# Meeting a strand-rich face with oily patches and mixed charge

The chemical problem here was a surface that asked for two things at once. Its exposed strands offered oily side chains and open backbone, which reward greasy packing and strand pairing. Around them sat lysines, arginines and acids, which punish a misplaced charge. The target was a DUF2147 domain-containing protein from Hyphomicrobiales.

Target sequence: MTTTLSMGAGRTGLAALAALLILGAGPASADPAGQWTTPKARVKISDCGGGLCATVIALNEPNDADGQPKVDRNNPDKAKQNRPIIGLSILTGMKPSGDQWLGRIYNPEDGRTYKAYVTEQGGALKVQGCALGGLVCKTQVWKRG

The binder was a 70-residue minibinder, mostly helical, with one strand to pair with the target.

Starting binder sequence: DDDDLEDFLEELLADDDLSDDELIQRVQDYIRNNLGSWEDSEFFDGDYTIRREQLPAVRRALRRARRRRR

Co-folded model of the target and the binder:
């Protein structure tokens, strides 16, 4: 049966051309997906159905002063105040806009959500949480891994 | 938090047109008086910055708000 040689030749020619084109458009240059270390947590950025989200997968300090797992106690919705911080999507709705990603970032310390601007710089993410409609911002730097 | 912009604009409705420096001063005053929890939050690193490229949009929003008061 000589069918094996024909498949190998066809795959080699097509795969080589497709691989070169794909490498030129690689997702690493524009894609914040994956695991990131924030100043206080580890998060995973993934698609959550309306853009990208960052979900808390670990906390540097997982327990409150009483030794209990940290919960979303400052959330303005009383029904959400007992949900764990681990598992929350603190960055939501991230969509491309020019050389940035725009979305919303939730701060569990004050229970508020801010406009988020996320920029990749040198293998890190500059994550800005902004008040006054985006006019004033504070920054975190997230490192991959 | 989007509501903060509208509250800020309401403080400015009766004022004359502000220079960029004057508007920035009013932003700093607003943050000190109303957004202390955000300014003091350890969730975000360091001091805040003002995105000056957004000032024209703020001025447009202020002009729209002034027209609606009439």
């Amino acid at each position: 049966m000589t069918t094996t040689l024909s498949m190998g030749a066809g795959r080699t020619g097509l795969a080589a051309l497709a691989a070169l084109l794909i490498l030129g458009a690689g997702p690493a240059s524009a894609d914040p997906a994956g695991q990131w270390t924030t100043p206080k947590a580890r998060v995973k950025i993934s698609d959550c159905g309306g853009g990208l989200c960052a979900t808390v997968i670990a906390l540097n300090e997982p327990n409150d002063a009483d030794g209990q797992p940290k919960v979303d106690r400052n959330n303005p919705d009383k029904a959400k105040q007992n949900r764990p911080i681990i598992g929350l999507s603190i960055l939501t709705g991230m969509k491309p806009s020019g050389d940035q990603w725009l979305g919303r970032i939730y701060n569990p310390e004050d229970g508020r959500t801010y406009k988020a601007y996320v920029t990749e710089q040198g293998g890190a993410l500059k994550v800005q949480g902004c008040a006054l409609g985006g006019l004033v911002c504070k920054t975190q730097v997230w490192k991959r891994g | 938090d989007d509501d903060d912009l509208e509250d800020f604009l309401e403080e400015l409705l009766a004022d004359d047109d502000l220079s960029d420096d004057e508007l920035i001063q009013r932003v700093q005053d607003y943050i000190r008086n109303n957004l202390g929890s955000w300014e003091d939050s350890e969730f975000f690193d360091g001091d805040y910055t003002i995105r000056r490229e957004q000032l024209p949009a703020v001025r447009r929003a202020l002009r729209r708000a002034r027209r609606r008061r009439r």

All structures and effects described here came from a structure prediction model; no experiment has confirmed any of them.

In the starting model, binder residues W38, F43 and F44 covered the target's Y114, I105, P108 and K138. Binder strand residues T49 and R51 paired with the target's C137 and L135, while helix residues met L132 and L135. Each variant below was compared with the template, the best design so far. Only a variant that beat it became the new template.

## D1R, I31F, E42W, D47R

The first variant combined D1R, I31F, E42W and D47R, and it was less likely to bind, by the model. In the loop, E42 had made a salt bridge with the target's K40 and a backbone hydrogen bond to E109; W42 kept neither. F31, in helix 2, still packed on the target's V136, and positions 1 and 47 had little contact either way. The missing backbone bond at 42 may have contributed. The template stood.

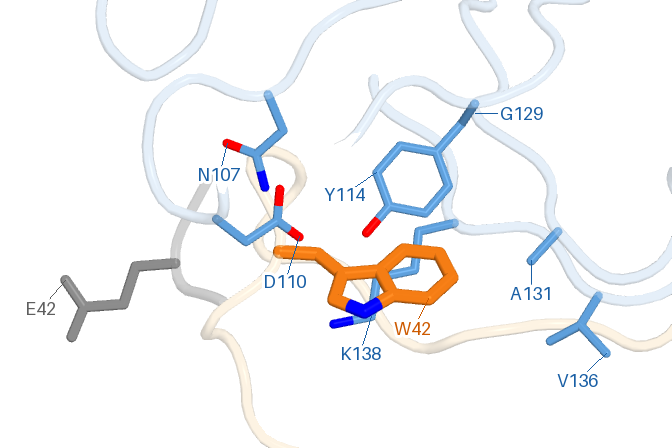
E42W, with the old side chain gray, the new one orange and target residues N107, D110, Y114, G129, A131, V136 and K138 blue. Here and below, any dashes link polar atoms that lie close in one sampled model; only those that persist from model to model count as bonds in the text.

## E39G, D45R, T49Q

Next came E39G, D45R and T49Q. By the model, this variant too was less likely to bind than the unchanged template. E39 had held the target's K138 through a backbone hydrogen bond, and G39 lost it. Q49, on the binder's strand, kept its pairing with the target's C137 and added a hydrogen bond to T139. R45 lost a faint touch on T139. Glycine's flexibility may have loosened the segment around 39.

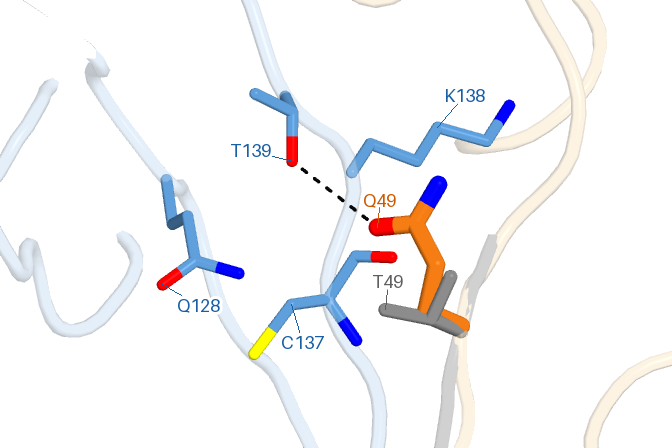
T49Q, with target residues Q128, C137, K138 and T139.

## L35H, E42D, Q54E, V58N

This variant carried L35H, E42D, Q54E and V58N, and was far less likely to bind, by the model. D42 kept both the salt bridge with K40 and the backbone bond to E109. E54, in helix 4, even gained a hydrogen bond to the target's Y117. But N58 only grazed L135, where V58 had packed, and H35 lost its slight contacts. Polar asparagine probably suited oily L135 less well than valine had. The template was still the starting design.

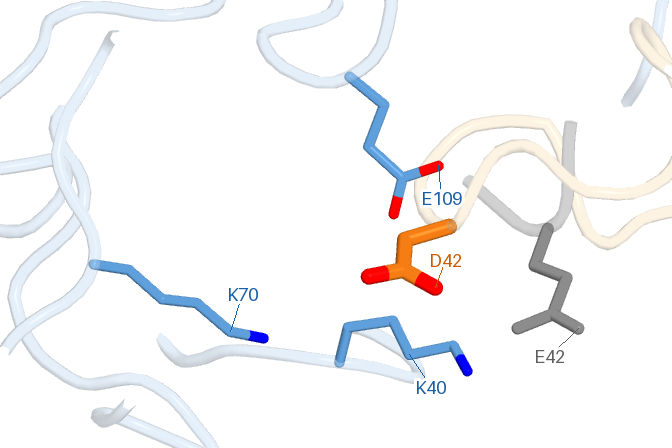
E42D, with target residues K40, K70 and E109.

## D29R, W38F, E39V

With D29R, W38F and E39V, the model judged the variant more likely to bind, so all three replacements were carried forward. W38, at the start of helix 3, had packed on the target's Y114, A131, V136, C137 and K138. F38 held most of that patch, exchanging A131 for G129. Both 38 and 39 kept their backbone bonds to K138, and R29 touched nothing. A smaller ring may have fitted more easily, but the contacts could not separate F38 from V39.

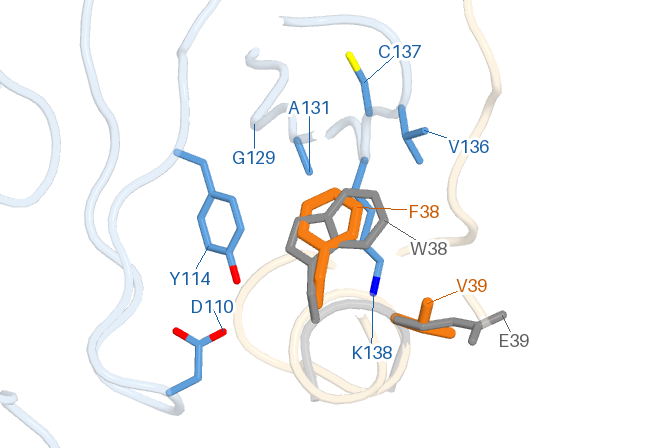
W38F and E39V, with target residues D110, Y114, G129, A131, V136, C137 and K138.

## F44W, D45F, R51S, Q54F

On the new template, F44W, D45F, R51S and Q54F were tried together. The result was far less likely to bind, by the model. W44 lost the target's Y114 but reached N107, V127 and Q140; F45 packed on P39, and F54 added G134. S51 kept its strand pairing with L135, yet lost the packing on Y117 and C137 and the side chain's hydrogen bond to the backbone of G134. Serine was probably too short to replace arginine there. The template did not change.

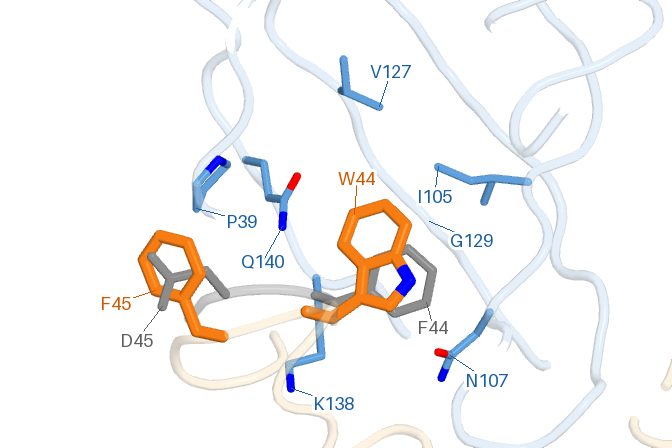
F44W and D45F, with target residues P39, I105, N107, V127, G129, K138 and Q140.

## D2E, E42D, D45S

D2E, E42D and D45S made a variant about as likely to bind as the template, by the model, and they were not carried forward. E2, in helix 1, formed a salt bridge with the target's K115, where D2 had touched nothing. D42 lost the salt bridge with K40 but kept the backbone bond to E109. S45 made only glancing contacts, as D45 had. One salt bridge gained and another lost may roughly have cancelled.

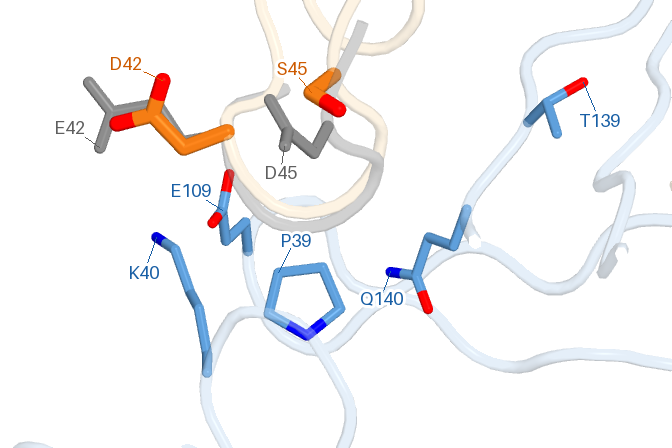
E42D and D45S, with target residues P39, K40, E109, T139 and Q140.

## S37R, F43L, F44K

Here S37R, F43L and F44K came together, and the variant was far less likely to bind, by the model. F43 had packed on the target's I90, N107, P108 and E109; L43 packed only on K138. F44 had covered I105, Y114, G129 and K138, while K44 kept no steady contact. R37 also lost the contacts S37 had made with D110. Lysine's positive charge was probably a poor match for an oily site beside K138. The template stayed put.

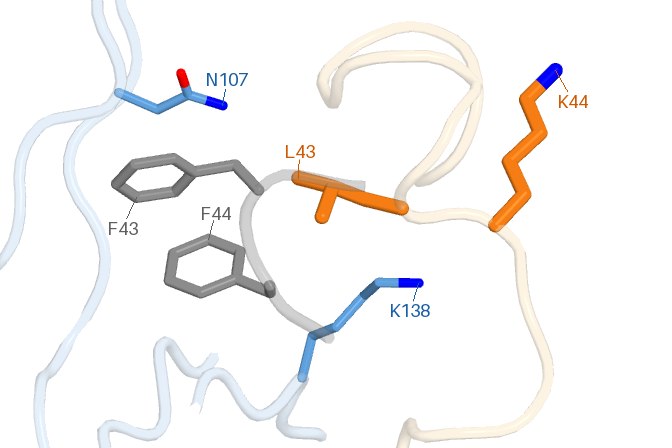
F43L and F44K, with target residues N107 and K138.

## D4E, F43Y, T49V, R51E

The next set was D4E, F43Y, T49V and R51E, and by the model it was less likely to bind. E4 gained a salt bridge with the target's R112. Y43 moved toward L59 and I85 and lost its backbone bonds to E109 and Q140. V49 kept the strand pairing with C137 but not the side chain's hydrogen bond. E51 lost its contacts with Y117 and the backbone of G134; reversing arginine's charge probably did not help. The template was kept.

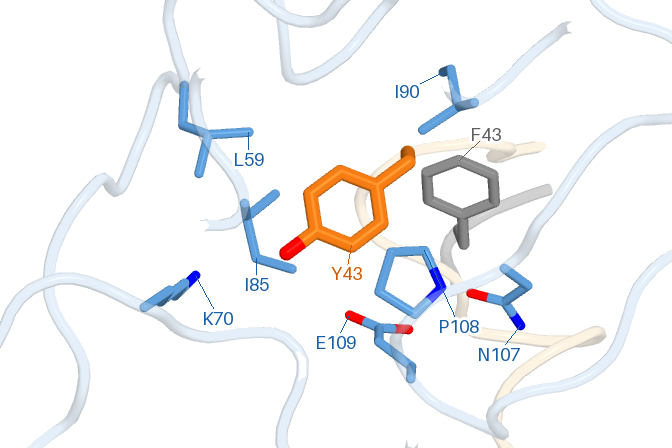
F43Y, with target residues L59, K70, I85, I90, N107, P108 and E109.

## F8W, E42I, I50L

F8W, E42I and I50L gave a variant far less likely to bind, by the model. W8 still packed on the target's L132, and L50 added V136 to L135. I42 packed on K40, but its backbone bond moved from E109 to Q140. Nearby, V39 lost its backbone bond to K138, and S37 lost D110. Oily isoleucine may have been a poor exchange for a charged side chain at this polar edge. The template remained as before.

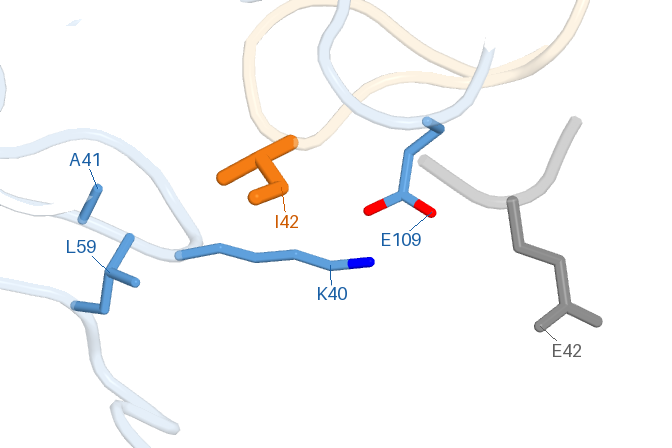
E42I, with target residues K40, A41, L59 and E109.

## E42L, F44L, D47G, E53D

E42L, F44L, D47G and E53D were tried next, leaving the variant less likely to bind, by the model. L42 packed on the target's K40 but lost the backbone bond to E109. L44 kept I105, G129 and K138 and lost Y114. G47 made only slight contacts, and D53 none. Leucine has no aromatic ring to set against Y114, which may be part of the answer. Nothing was carried forward.

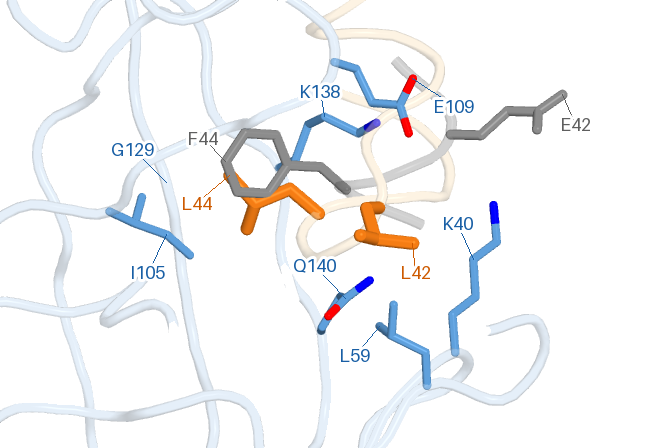
F44L and E42L, with target residues K40, L59, I105, E109, G129, K138 and Q140.

## V27Y, L35I, F44D, I50L

This variant held V27Y, L35I, F44D and I50L. It was far less likely to bind, by the model, which could not place it reliably on the target, so there were no new contacts to read. In the template, V27 and I50 packed on the target's L135, and F44 on I105, Y114, G129 and K138. An acid at 44 probably suited that oily, aromatic surroundings badly, though four edits came at once. The template was unchanged.

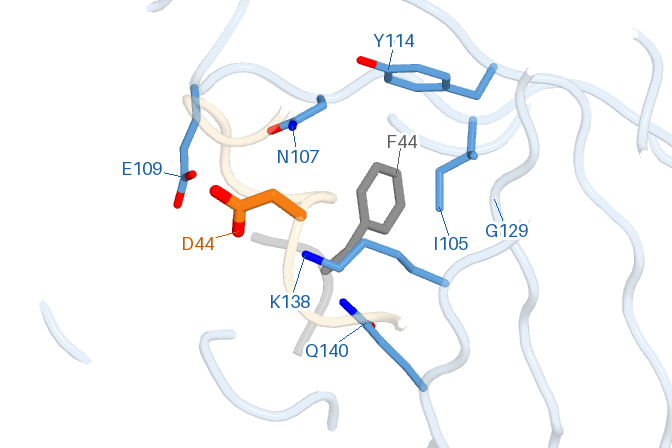
F44D, with target residues I105, N107, E109, Y114, G129, K138 and Q140.

## Y30M, S41D, R51H

Y30M, S41D and R51H together were less likely to bind, by the model. M30 still packed on the target's L132. D41 kept a hydrogen bond to N107 but lost those to E109 and K138. H51 kept C137 and the pairing with L135, and lost Y117 and the backbone of G134. D41 also sat close to E109 and D110, where like charges probably repelled. The template went on without these edits.

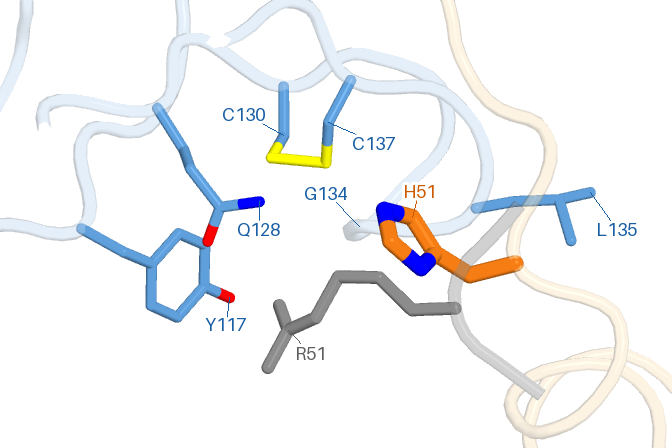
R51H, with target residues Y117, Q128, C130, G134, L135 and C137.

## L5N, V39L, E42D, Y48A

With L5N, V39L, E42D and Y48A, the variant was far less likely to bind, by the model. L39 kept the backbone bond to the target's K138, and D42 kept the one to E109. N5 only brushed L132, where L5 had packed. A48 lost the packing of Y48 on V136 and K138, probably because alanine is so much smaller. The template held its place.

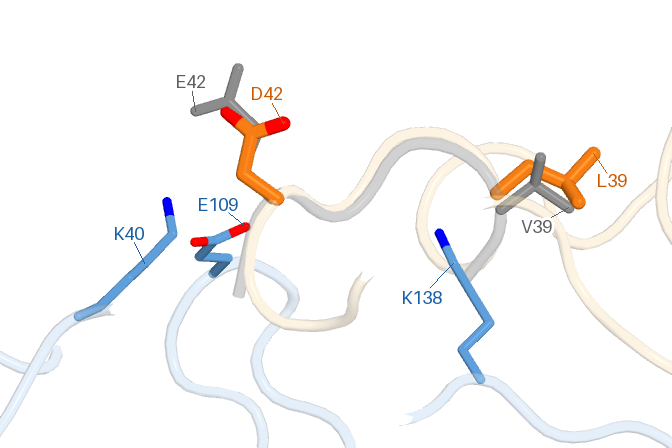
E42D and V39L, with target residues K40, E109 and K138.

## D1L, L5V, L35Q, E42H

D1L, L5V, L35Q and E42H produced a variant far less likely to bind, by the model. L1 gained packing on the target's A131 and a backbone bond to R112, and V5 still packed on L132. H42 kept its backbone bond to E109 but lost K40. D4 and Y30, though unedited, came away from L132. Q35 lost the light touches L35 had made, and its polarity may have suited that spot poorly. Again the template was retained.

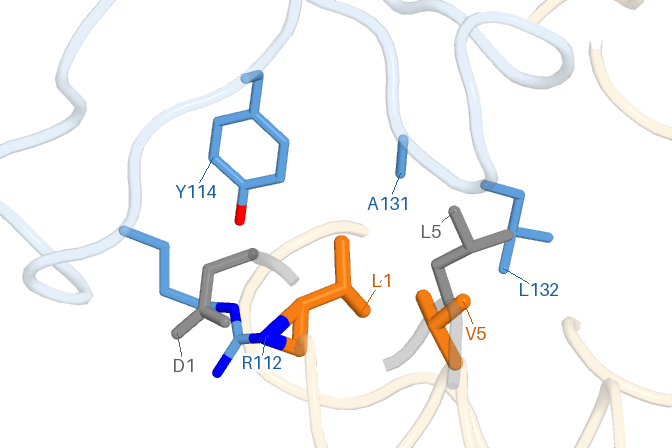
D1L and L5V, with target residues R112, Y114, A131 and L132.

## D1T, D4W, G46W, T49W

Three tryptophans arrived with D1T, D4W, G46W and T49W, and the variant was far less likely to bind, by the model. W4 packed on the target's R112, Y114, A131 and L132; W46 added T139; W49 kept its pairing with C137 and reached Q128 and T139. T1 touched nothing, and F44 lost Y114. The contacts mostly grew, so they did not explain the result. The template was not replaced.

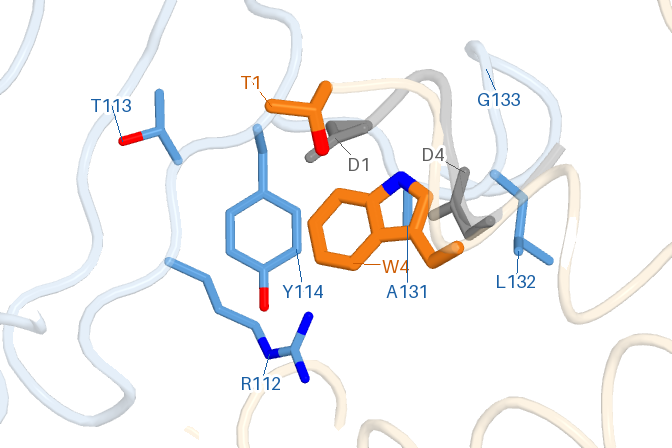
D4W and D1T, with target residues R112, T113, Y114, A131, L132 and G133.

## S41W, D45Y, I50V

S41W, D45Y and I50V made the variant less likely to bind, by the model. S41 had hydrogen bonds to the target's N107 and E109 and a backbone bond to K138. W41 packed on P108 and E109 instead. Y45 gained P39 and Q140, and V50 still packed on L135. Exchanging a small polar side chain for a large, mostly oily one may have cost more than the packing returned. The template stayed.

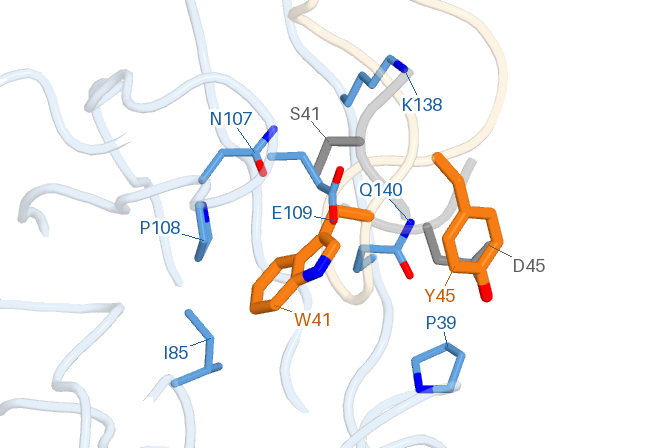
S41W and D45Y, with target residues P39, I85, N107, P108, E109, K138 and Q140.

## I31L, G36P, S37G, E42Q

I31L, G36P, S37G and E42Q came as a set. The model found the variant more likely to bind, and all four became part of the template. L31 moved from the target's V136 to L132, while V27 now packed on both. G37 gave up D110 for a backbone bond to N107, and P36 touched nothing. Q42 lost the salt bridge with K40 but kept the backbone bond to E109. Removing a negative charge beside E109 may have helped, though no variant isolated it.

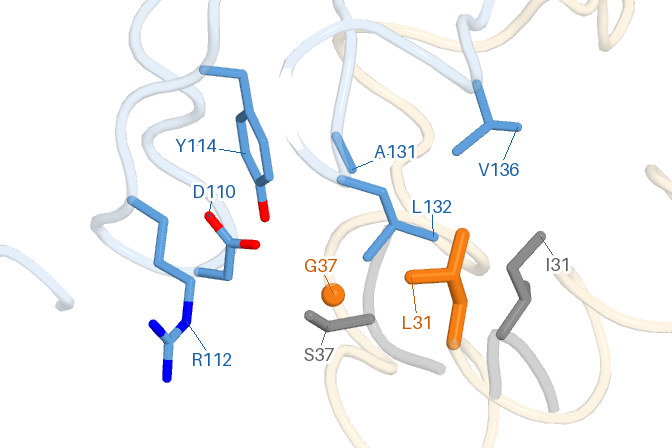
S37G and I31L, with target residues D110, R112, Y114, A131, L132 and V136.

## The design that remained

That last template was the overall best, far more likely to bind than the starting design, by the model. It carried D29R, I31L, G36P, S37G, W38F, E39V and E42Q.

Final binder sequence: DDDDLEDFLEELLADDDLSDDELIQRVQRYLRNNLPGFVDSQFFDGDYTIRREQLPAVRRALRRARRRRR

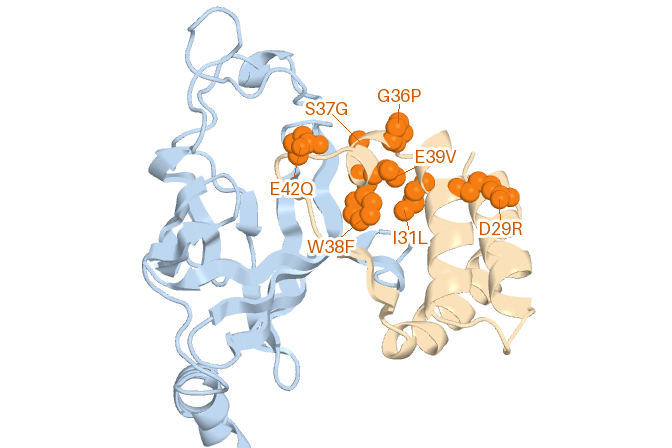
The whole final complex, target pale blue and binder pale orange, with the side chains that differ from the start as orange spheres.

## What this target wanted from a binder

The predictions favored aromatic rings at the center: F38 against the target's Y114, C137 and K138, F43 against I90 and P108, and F44 against I105 and K138. Tryptophan, leucine, lysine and aspartate at 44 all ranked lower, though always alongside other edits.

They also favored a paired strand, with T49 and R51 facing C137 and L135. Arginine at 51 could reach Y117, and serine, glutamate and histidine there all lost that contact. Behind the strand, oily V27, L31, L35 and V58 suited L132, L135 and the carbon-rich parts of R112.

At 42, the predictions favored a polar side chain that kept the backbone bond to E109. Tryptophan, isoleucine and leucine all lost that bond and ranked lower; glutamine kept it in the best design. Keeping it was not enough, since the histidine variant also fell.

What to avoid, as far as grouped edits can show, was extra acid near E109 and D110, charge in the aromatic center, and bulk added for its own sake.